# Mutating a Nanobody Against a Zinc Ribbon Protein

The target is a zinc ribbon domain-containing protein from *Methanosphaera* sp., and the binder is a nanobody of 126 residues.

Target sequence: MNICQSCSIPLYDKYKGTNKDASLSNEYCKYCYENGEFKEDRTLEEEIEHLIPMYIDDRDISEEEARVELRKILSPLKRWSKN

Starting nanobody: QVQLQESGGGLVQAGGSLRLSCAASGNLSSIVDYGWYRQAPGKERELVASIDRLDDTEYADSVKGRFTISRDNAKNTVYLQMNSLKPEDTAVYYCAALKLTMTLDIGGGTVEWAYWGQGTQVTVSS

Computed backbone of the complex, before any changes:
């Protein structure tokens, strides 16, 4: 199963974003990517901070532990690993 | 955690209208979609309508053109406007929320309809 290369959500057809030609993306989900462009212009650090409230909601960990774990999840993904 | 509370159900004559509301509370940061399901007696629960963070909607064929899902972000409330009601629409209607879960151990996130209201009865008489 492929995952979104921006936010790691599973890429069932229902969740796929769209390329510029309106075809389904095999790399990015509809929440991150539409018409060939990312919907939010964020750095990896900004994306990590954005995700902390969601990530810790059902976990017994600190925000610092969440940052470490989110970096491990996100940094290998295509959107964030370039550069 | 997320709590969902439905309201607006009741008895209505065929051809009439009802508007259901679903108030969401708690930590909503993991919610990617909201939906309305319904379950008639002796039938399986079925998805009626859904709306995502982008306001993209999907509808079951049986309600398309008659029902409209919408939301008010300021109130964290999702609505189902039901017009031209038929006896076949009689069911308990459930609000549901689709949760994204991220994890290191499995190599990515998962989504599931993890949160459910207790349901509101809609009865359409002819």
């Amino acid at each position: 199963m492929n995952i979104c290369q921006s936010c790691s959500i599973p890429l069932y057809d229902k969740y796929k974003g769209t390329n510029k030609d309106a075809s389904l993306s095999n790399e990015y989900c509809k929440y991150c990517y539409e018409n060939g462009e990312f919907k939010e212009d964020r750095t990896l650090e900004e994306e990590i901070e954005h995700l902390i409230p969601m990530y810790i909601d059902d976990r017994d960990i600190s925000e610092e532990e969440a940052r470490v774990e989110l970096r491990k999840i996100l940094s290998p993904l295509k959107r964030w690993s370039k550069n | 955690q997320v709590q969902l509370q439905e309201s607006g159900g009741g008895l209505v004559q065929a051809g009439g209208s009802l508007r259901l509301s679903c108030a969401a509370s708690g930590n909503l940061s993991s919610i990617v979609d909201y939906g309305w399901y319904r379950q008639a007696p002796g039938k399986e629960r079925e998805l009626v309508a859904s709306i995502d963070r982008l306001d993209d909607t999907e509808y079951a064929d049986s309600v398309k053109g008659r029902f409209t899902i919408s939301r008010d972000n300021a109130k964290n409330t999702v609505y189902l406007q039901m017009n031209s009601l038929k006896p076949e629409d009689t069911a308990v209607y459930y609000c549901a929320a689709l949760k994204l879960t991220m994890t290191l151990d499995i190599g990515g996130g998962t989504v599931e309809w993890a949160y459910w209201g207790q349901g509101t009865q809609v009865t359409v008489s002819s």

Both chains are numbered sequentially from their first residue, so the nanobody positions do not follow an antibody numbering scheme. Every structure and every outcome below is computed: a model's interface score ranks the designs, and no binding has been measured.

The target site combines loops around Ile3, Ser8 to Pro10, Lys30, Tyr31 and Asp58 to Arg59 with helical residues including Lys14, Tyr15, Met54, Leu70 and Ile73. It is partly nonpolar and partly charged. In the starting model, the nanobody's CDR1 lies near Met54, Asp57 and Tyr31, its CDR2 near Lys30, and its long CDR3 reaches the nonpolar patches and Ser8. Each design below is compared with the baseline, meaning the best design so far.

## 1. Ser30→Arg

Ser30, in CDR1 of the nanobody, packs against target Met54. The mutation replaces this small side chain with a long, positively charged one. Tried in the starting design, Ser30→Arg makes binding to the target drop sharply, per the model. The new side chain is not placed with confidence, so its contacts cannot be described; its size may simply suit this spot poorly. The baseline remains the starting design.

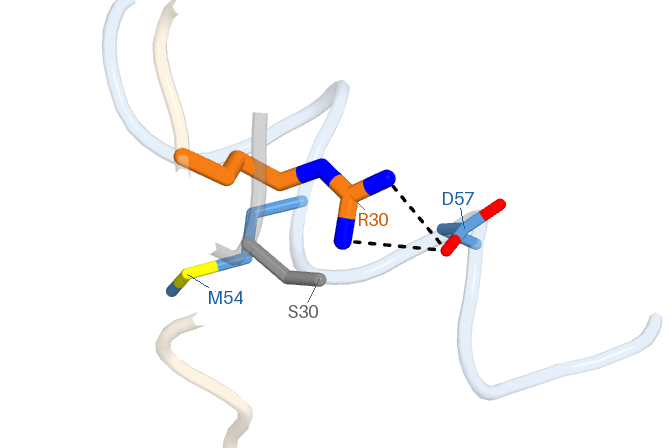
Close-up of Ser30→Arg with target residues Met54 and Asp57; the old side chain is gray, the new one orange and the target's residues blue. Each close-up shows one of several predicted models, with close polar atoms joined by dashes; the text goes by what most predictions agree on, which may be fewer bonds.

## 2. Gly109→Ser

Gly109, in CDR3, has no side chain, but its backbone hydrogen-bonds with the backbone of target Ser8. Serine adds a small hydroxyl group. With Gly109→Ser in place, the binder is predicted to outbind the baseline. The Ser109 side chain now hydrogen-bonds to both the backbone and the side chain of Ser8, a plausible source of the gain, though several CDR1 and CDR2 contacts also shift. Ser109 is carried forward into the new baseline.

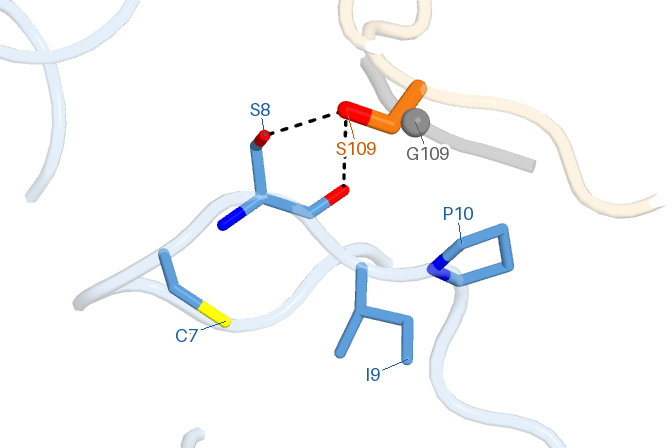
Close-up of Gly109→Ser with target residues Cys7, Ser8, Ile9 and Pro10.

## 3. Asn27→Arg

Asn27, in CDR1, packs against target Asp57. Arginine is longer and carries a positive charge, which could in principle attract that aspartate. In terms of predicted binding, Asn27→Arg is a step backward from the baseline. Yet Arg27 still packs on Asp57, its side chain hydrogen-bonds to that residue's backbone, and Leu100 of the nanobody gains contact with Met54. The contacts do not explain the loss. Asn27 stays.

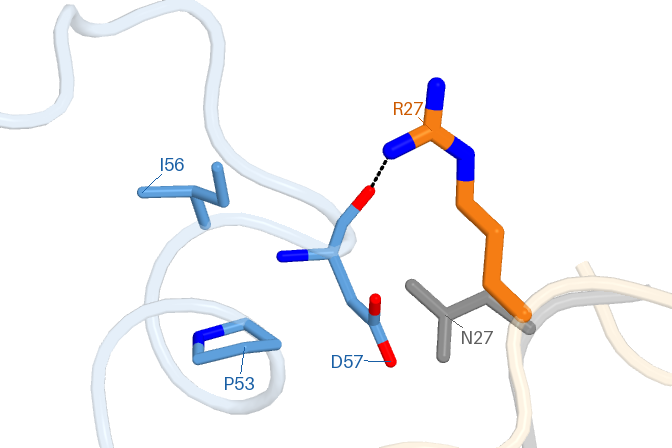
Close-up of Asn27→Arg with target residues Pro53, Ile56 and Asp57.

## 4. Leu54→Tyr

Leu54, in CDR2, packs against target Lys30 and Tyr31. Tyrosine offers an aromatic ring and a hydroxyl group in place of a compact nonpolar side chain. The binder with Leu54→Tyr is predicted to underperform the baseline by a wide margin. The model does not settle on a reliable position for Tyr54, so no new contacts can be read from it. The larger ring may be hard to accommodate, but that is only a tentative inference. Leu54 stays.

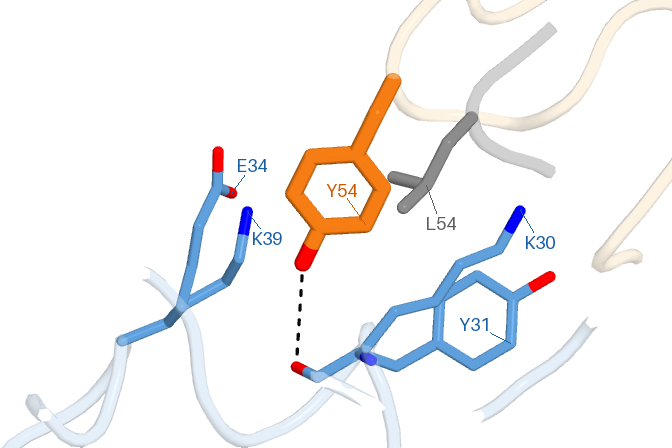
Close-up of Leu54→Tyr with target residues Lys30, Tyr31, Glu34 and Lys39.

## 5. Val111→Leu

Val111, in CDR3, makes only marginal contact with target Pro10 and Tyr12. Leucine is also nonpolar but slightly larger. With Val111→Leu, the overall complex seems more tightly bound, according to the model. Leu111 packs against Ile9, Pro10, Tyr12 and Tyr15, and nearby Val32 of the nanobody gains contacts with Ile9, Tyr15 and Tyr31. The extra size probably lets the side chain cover more of this nonpolar surface. Leu111 joins Ser109 in the new baseline.

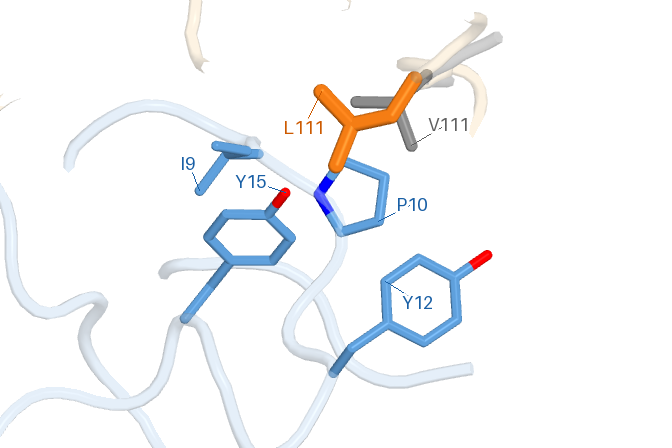
Close-up of Val111→Leu with target residues Ile9, Pro10, Tyr12 and Tyr15.

## 6. Met102→Ile

Met102, in CDR3, packs against target Leu51, Met54, Tyr55, Leu70 and Ile73, while its backbone hydrogen-bonds to Arg59. Isoleucine is nonpolar too, but shorter and branched. Tried on the current baseline, Met102→Ile leaves binding roughly steady, per the model. Ile102 touches fewer residues, namely Ser8, Met54 and Ile73, and keeps the backbone hydrogen bond. Its retained nonpolar character may offset the lost reach. With no gain, Met102 stays.

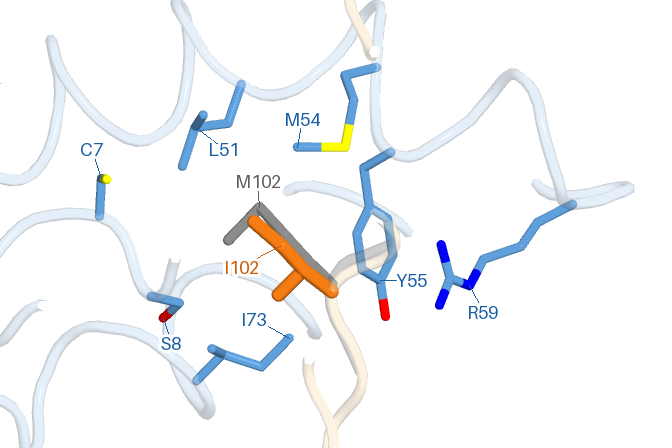
Close-up of Met102→Ile with target residues Cys7, Ser8, Leu51, Met54, Tyr55, Arg59 and Ile73.

## 7. Leu111→Glu

Leu111 packs against target Ile9, Pro10, Tyr12 and Tyr15. Glutamate puts a negative charge here, with Lys14 close by. With Leu111→Glu in place, the binder is predicted to fall far below the baseline. Glu111 does form a salt bridge with Lys14 and a hydrogen bond to Tyr15, but it gives up contact with Ile9, Pro10 and Tyr12. The likely reason is that a charged group poorly replaces a nonpolar one on this surface. Leu111 stays.

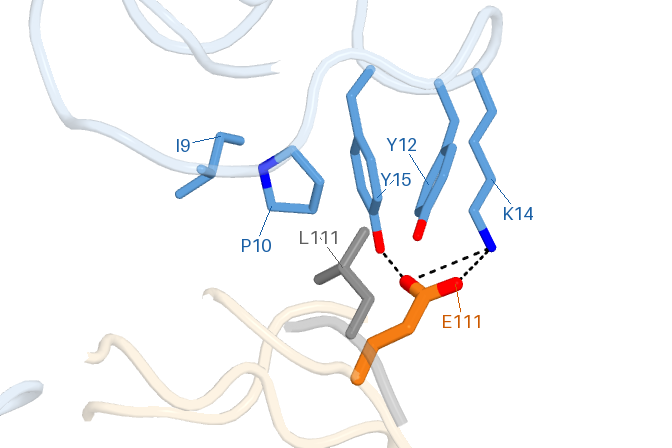
Close-up of Leu111→Glu with target residues Ile9, Pro10, Tyr12, Lys14 and Tyr15.

## 8. Leu104→Pro

Leu104, in CDR3, packs against target Lys72 and Ile73. Proline is nonpolar as well, but smaller and more rigid. In terms of predicted binding, Leu104→Pro is neither a clear gain nor a clear loss relative to the baseline. Pro104 still packs on Lys72 and Ile73 and also meets Glu69. Similar nonpolar coverage probably accounts for the similar result. Leu104 stays.

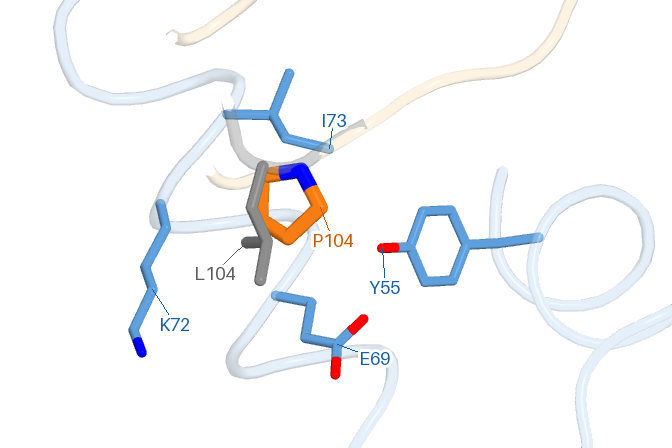
Close-up of Leu104→Pro with target residues Tyr55, Glu69, Lys72 and Ile73.

## 9. Gly107→Trp

Gly107, in CDR3, sits at the edge of the interface, only just within reach of target Ile3. Tryptophan, the largest side chain, might cover more of the target there. The binder with Gly107→Trp is predicted to underperform the baseline. Trp107 makes no more than the same marginal contact with Ile3, while Val32 loses its packing on Ile9 and Tyr15. The added bulk may disturb the loop without earning contacts in return. Gly107 stays.

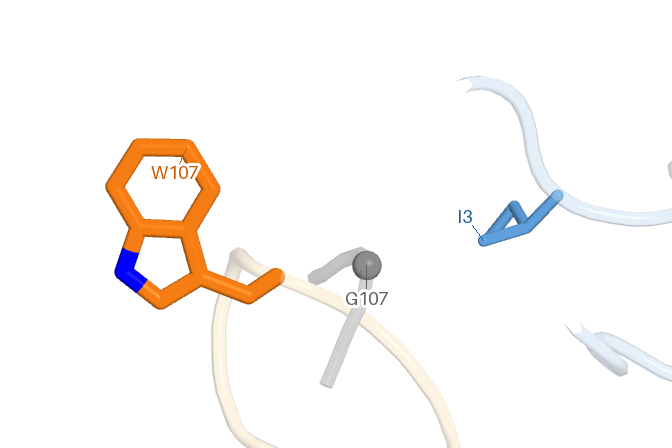
Close-up of Gly107→Trp with target residue Ile3.

## 10. Ser30→Arg, on the newer baseline

The arginine mutation returns, now alongside Ser109 and Leu111. Ser30 still packs against target Met54. With Ser30→Arg, the overall complex seems more loosely bound, per the model. This time the side chain is placed: Arg30 packs on Met54, forms a salt bridge with Asp58 and hydrogen-bonds to the backbone of Met54, Tyr55 and Asp57. It also lies near Arg59, whose like charge may offset some of that benefit, and neighboring Asn27, Ser29 and Val32 each lose a contact. Ser30 stays.

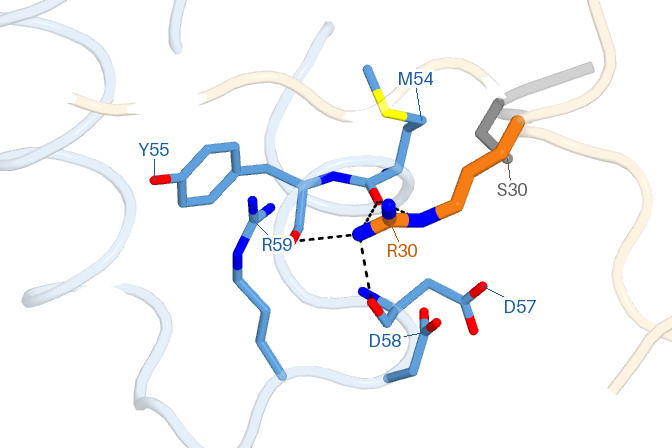
Close-up of Ser30→Arg with target residues Met54, Tyr55, Asp57, Asp58 and Arg59.

## 11. Asp33→Glu

Asp33, in CDR1, forms a salt bridge with target Lys14, and it hydrogen-bonds to and packs on Tyr15. Glutamate keeps the negative charge on a slightly longer side chain. Tried on the current baseline, Asp33→Glu makes binding rise, per the model. Glu33 keeps the salt bridge and the hydrogen bond but loses the packing on Tyr15. Elsewhere, Asp52 of the nanobody gains contact with Tyr31, and Ser109 gains a backbone hydrogen bond with Ser8. The benefit may come from these shifts rather than from position 33 itself. Glu33 joins Ser109 and Leu111 in the new baseline.

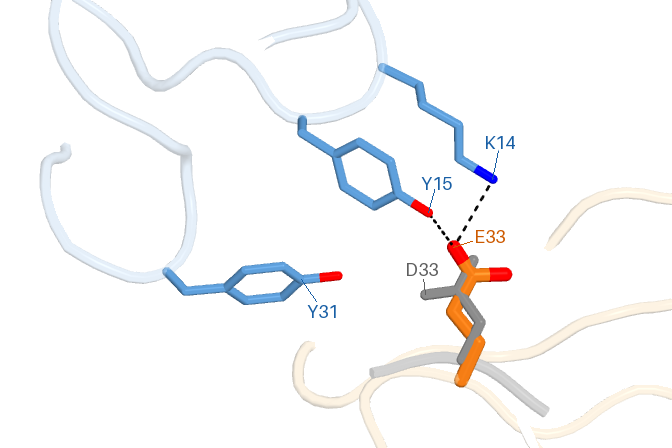
Close-up of Asp33→Glu with target residues Lys14, Tyr15 and Tyr31.

## 12. Leu111→Glu, on the newer baseline

The glutamate mutation is tested again, now beside Glu33. Leu111 packs against target Ile9, Pro10 and Tyr15. With Leu111→Glu in place, the binder again appears to underperform the baseline, and the predicted loss is large. Glu111 reaches Lys14 through a salt bridge and hydrogen-bonds to Tyr15, but it loses Ile9 and Pro10. As before, the charge gained seems not to repay the nonpolar contact lost. Leu111 stays.

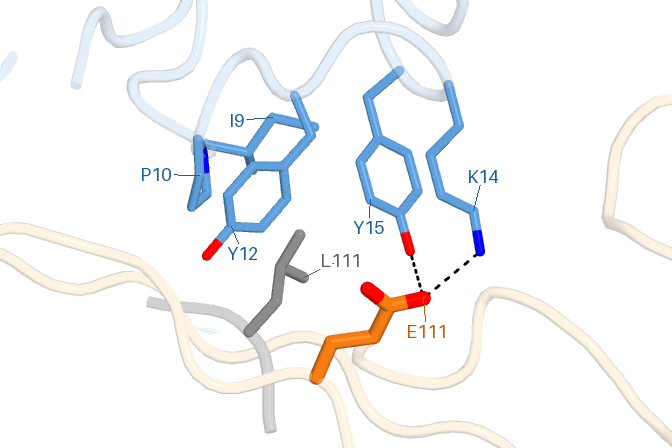
Close-up of Leu111→Glu with target residues Ile9, Pro10, Tyr12, Lys14 and Tyr15.

## 13. Met102→Tyr

Met102 still packs against target Leu51, Met54, Tyr55, Leu70 and Ile73, with its backbone hydrogen-bonded to Arg59. Tyrosine is bulkier, aromatic and partly polar. In terms of predicted binding, Met102→Tyr is a step backward from the baseline. Tyr102 keeps most of these contacts, including the backbone hydrogen bond, but loses Leu70, and Leu111 loses Ile9. The rigid ring may fit this nonpolar pocket less well than methionine's flexible chain. Met102 stays.

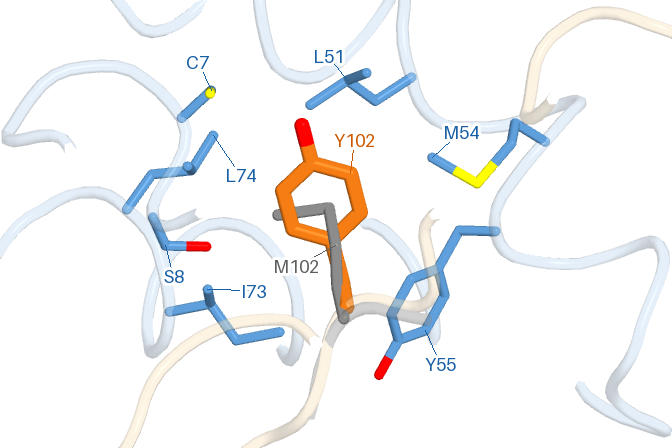
Close-up of Met102→Tyr with target residues Cys7, Ser8, Leu51, Met54, Tyr55, Ile73 and Leu74.

## 14. Asn27→Thr

Asn27 now hydrogen-bonds through its side chain to target Asp57 and to the backbone of Pro53, and it packs on Asp57. Threonine is a little smaller but still polar. The binder with Asn27→Thr is predicted to match the baseline, near enough. Thr27 keeps both contacts with Asp57 and loses the hydrogen bond to Pro53, while Ser29 loses its packing on Met54. The retained polar contact with Asp57 may be what matters most here. Asn27 stays.

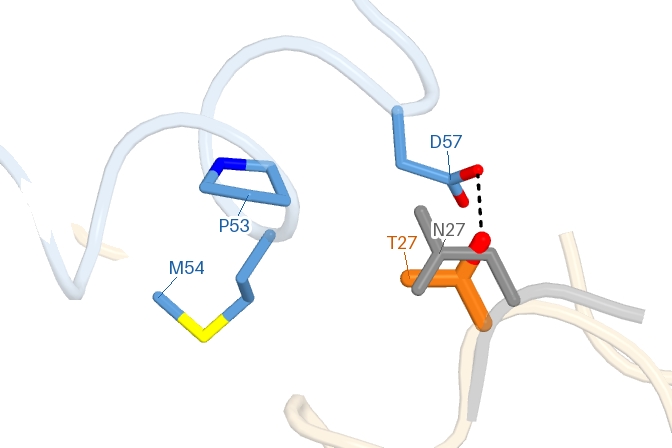
Close-up of Asn27→Thr with target residues Pro53, Met54 and Asp57.

## 15. Ser30→Leu

Ser30 packs against target Met54, and leucine would seem a natural nonpolar partner for that methionine. With Ser30→Leu, the overall complex nevertheless seems more loosely bound, per the model. Leu30 packs on Met54 just as serine does, with no other change in contacts, so the contacts do not explain the loss. Ser30 stays.

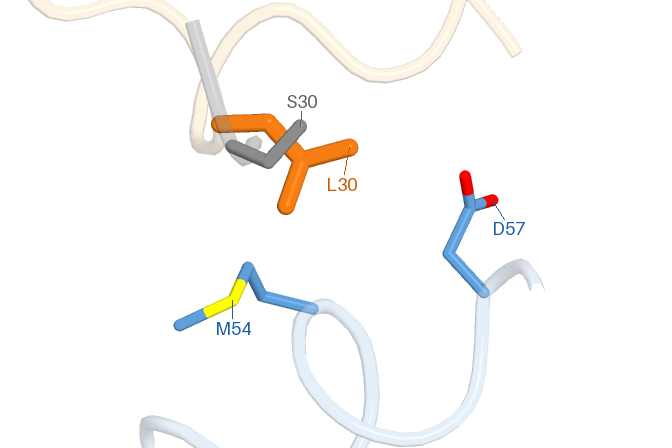
Close-up of Ser30→Leu with target residues Met54 and Asp57.

## 16. Met102→Glu

The mutation places a negative charge where Met102 packs against target Leu51, Met54, Tyr55, Leu70 and Ile73. Tried on the current baseline, Met102→Glu makes binding drop steeply, per the model. Glu102 gains a hydrogen bond to Ser8 and keeps the backbone hydrogen bond to Arg59, but it loses Leu51, Leu70 and Ile73. A charged side chain is probably costly to bury among nonpolar ones. Met102 stays.

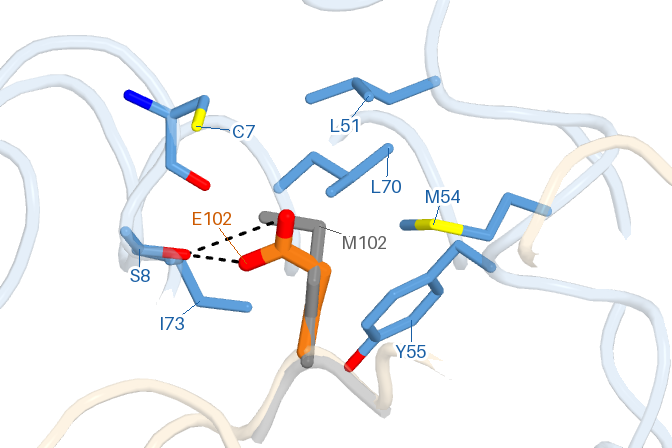
Close-up of Met102→Glu with target residues Cys7, Ser8, Leu51, Met54, Tyr55, Leu70 and Ile73.

## 17. Gly108→Trp

Gly108, in CDR3, only grazes target Ile3 and Ser8. Tryptophan would add a large aromatic surface. With Gly108→Trp in place, the binder is predicted to underperform the baseline. Trp108 does pack on Met1 and Ile3, but Glu33 loses its hydrogen bond to Tyr15, and Leu111 loses Ile9 and Pro10. The bulk may gain contact at the edge at the expense of better contacts nearby. Gly108 stays.

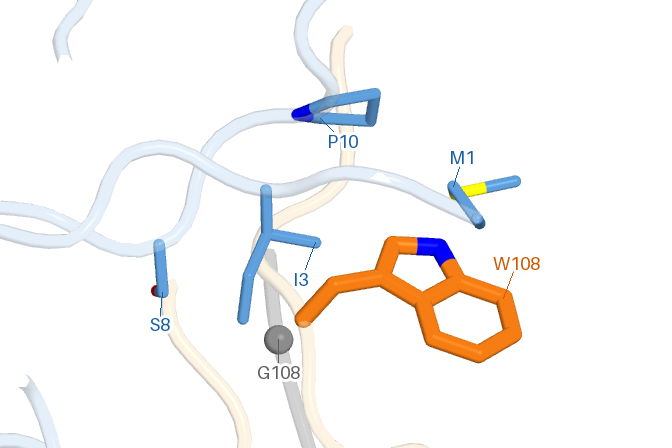
Close-up of Gly108→Trp with target residues Met1, Ile3, Ser8 and Pro10.

## The best design

The best design carries three mutations, Asp33→Glu, Gly109→Ser and Val111→Leu, and is predicted to bind far better than the starting nanobody.

Final nanobody: QVQLQESGGGLVQAGGSLRLSCAASGNLSSIVEYGWYRQAPGKERELVASIDRLDDTEYADSVKGRFTISRDNAKNTVYLQMNSLKPEDTAVYYCAALKLTMTLDIGGSTLEWAYWGQGTQVTVSS

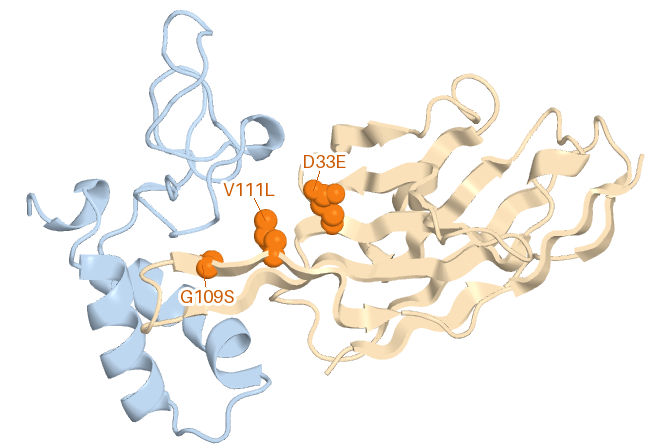
The whole final complex, with the target in pale blue, the binder in pale orange and the side chains that differ from the start as orange spheres.

## What this target wants from a binder

The predictions favor matching each part of the binder to the patch it faces. Against target Ile9, Pro10 and Tyr15, position 111 wants a nonpolar side chain with enough reach: leucine is preferred to valine, and glutamate fares badly twice despite its salt bridge with Lys14. Position 102, facing Met54, Leu70 and Ile73, also wants a nonpolar side chain. Methionine and isoleucine score alike, tyrosine is worse and glutamate far worse. At position 104, leucine and proline serve about equally well against Lys72 and Ile73.

Polar groups pay where they have a partner. Serine at 109 is favored beside Ser8, and an acid at 33 faces Lys14 and Tyr15, with glutamate preferred to aspartate for reasons the contacts leave open. At position 27, near Asp57, asparagine and threonine are equivalent, while arginine is worse.

Size needs care. Position 30 favors serine over both arginine and leucine, position 54 favors leucine over tyrosine, and glycines 107 and 108 are better left without tryptophan. The salt bridges from the binder's Asp52 to Lys30 and from its Lys99 to Asp58 look useful in the model, but no mutation tests them directly.

The broader lesson is that a new contact is not in itself a gain. Several mutations add a salt bridge, a hydrogen bond or packing and still lower the predicted binding, often while neighboring contacts are lost.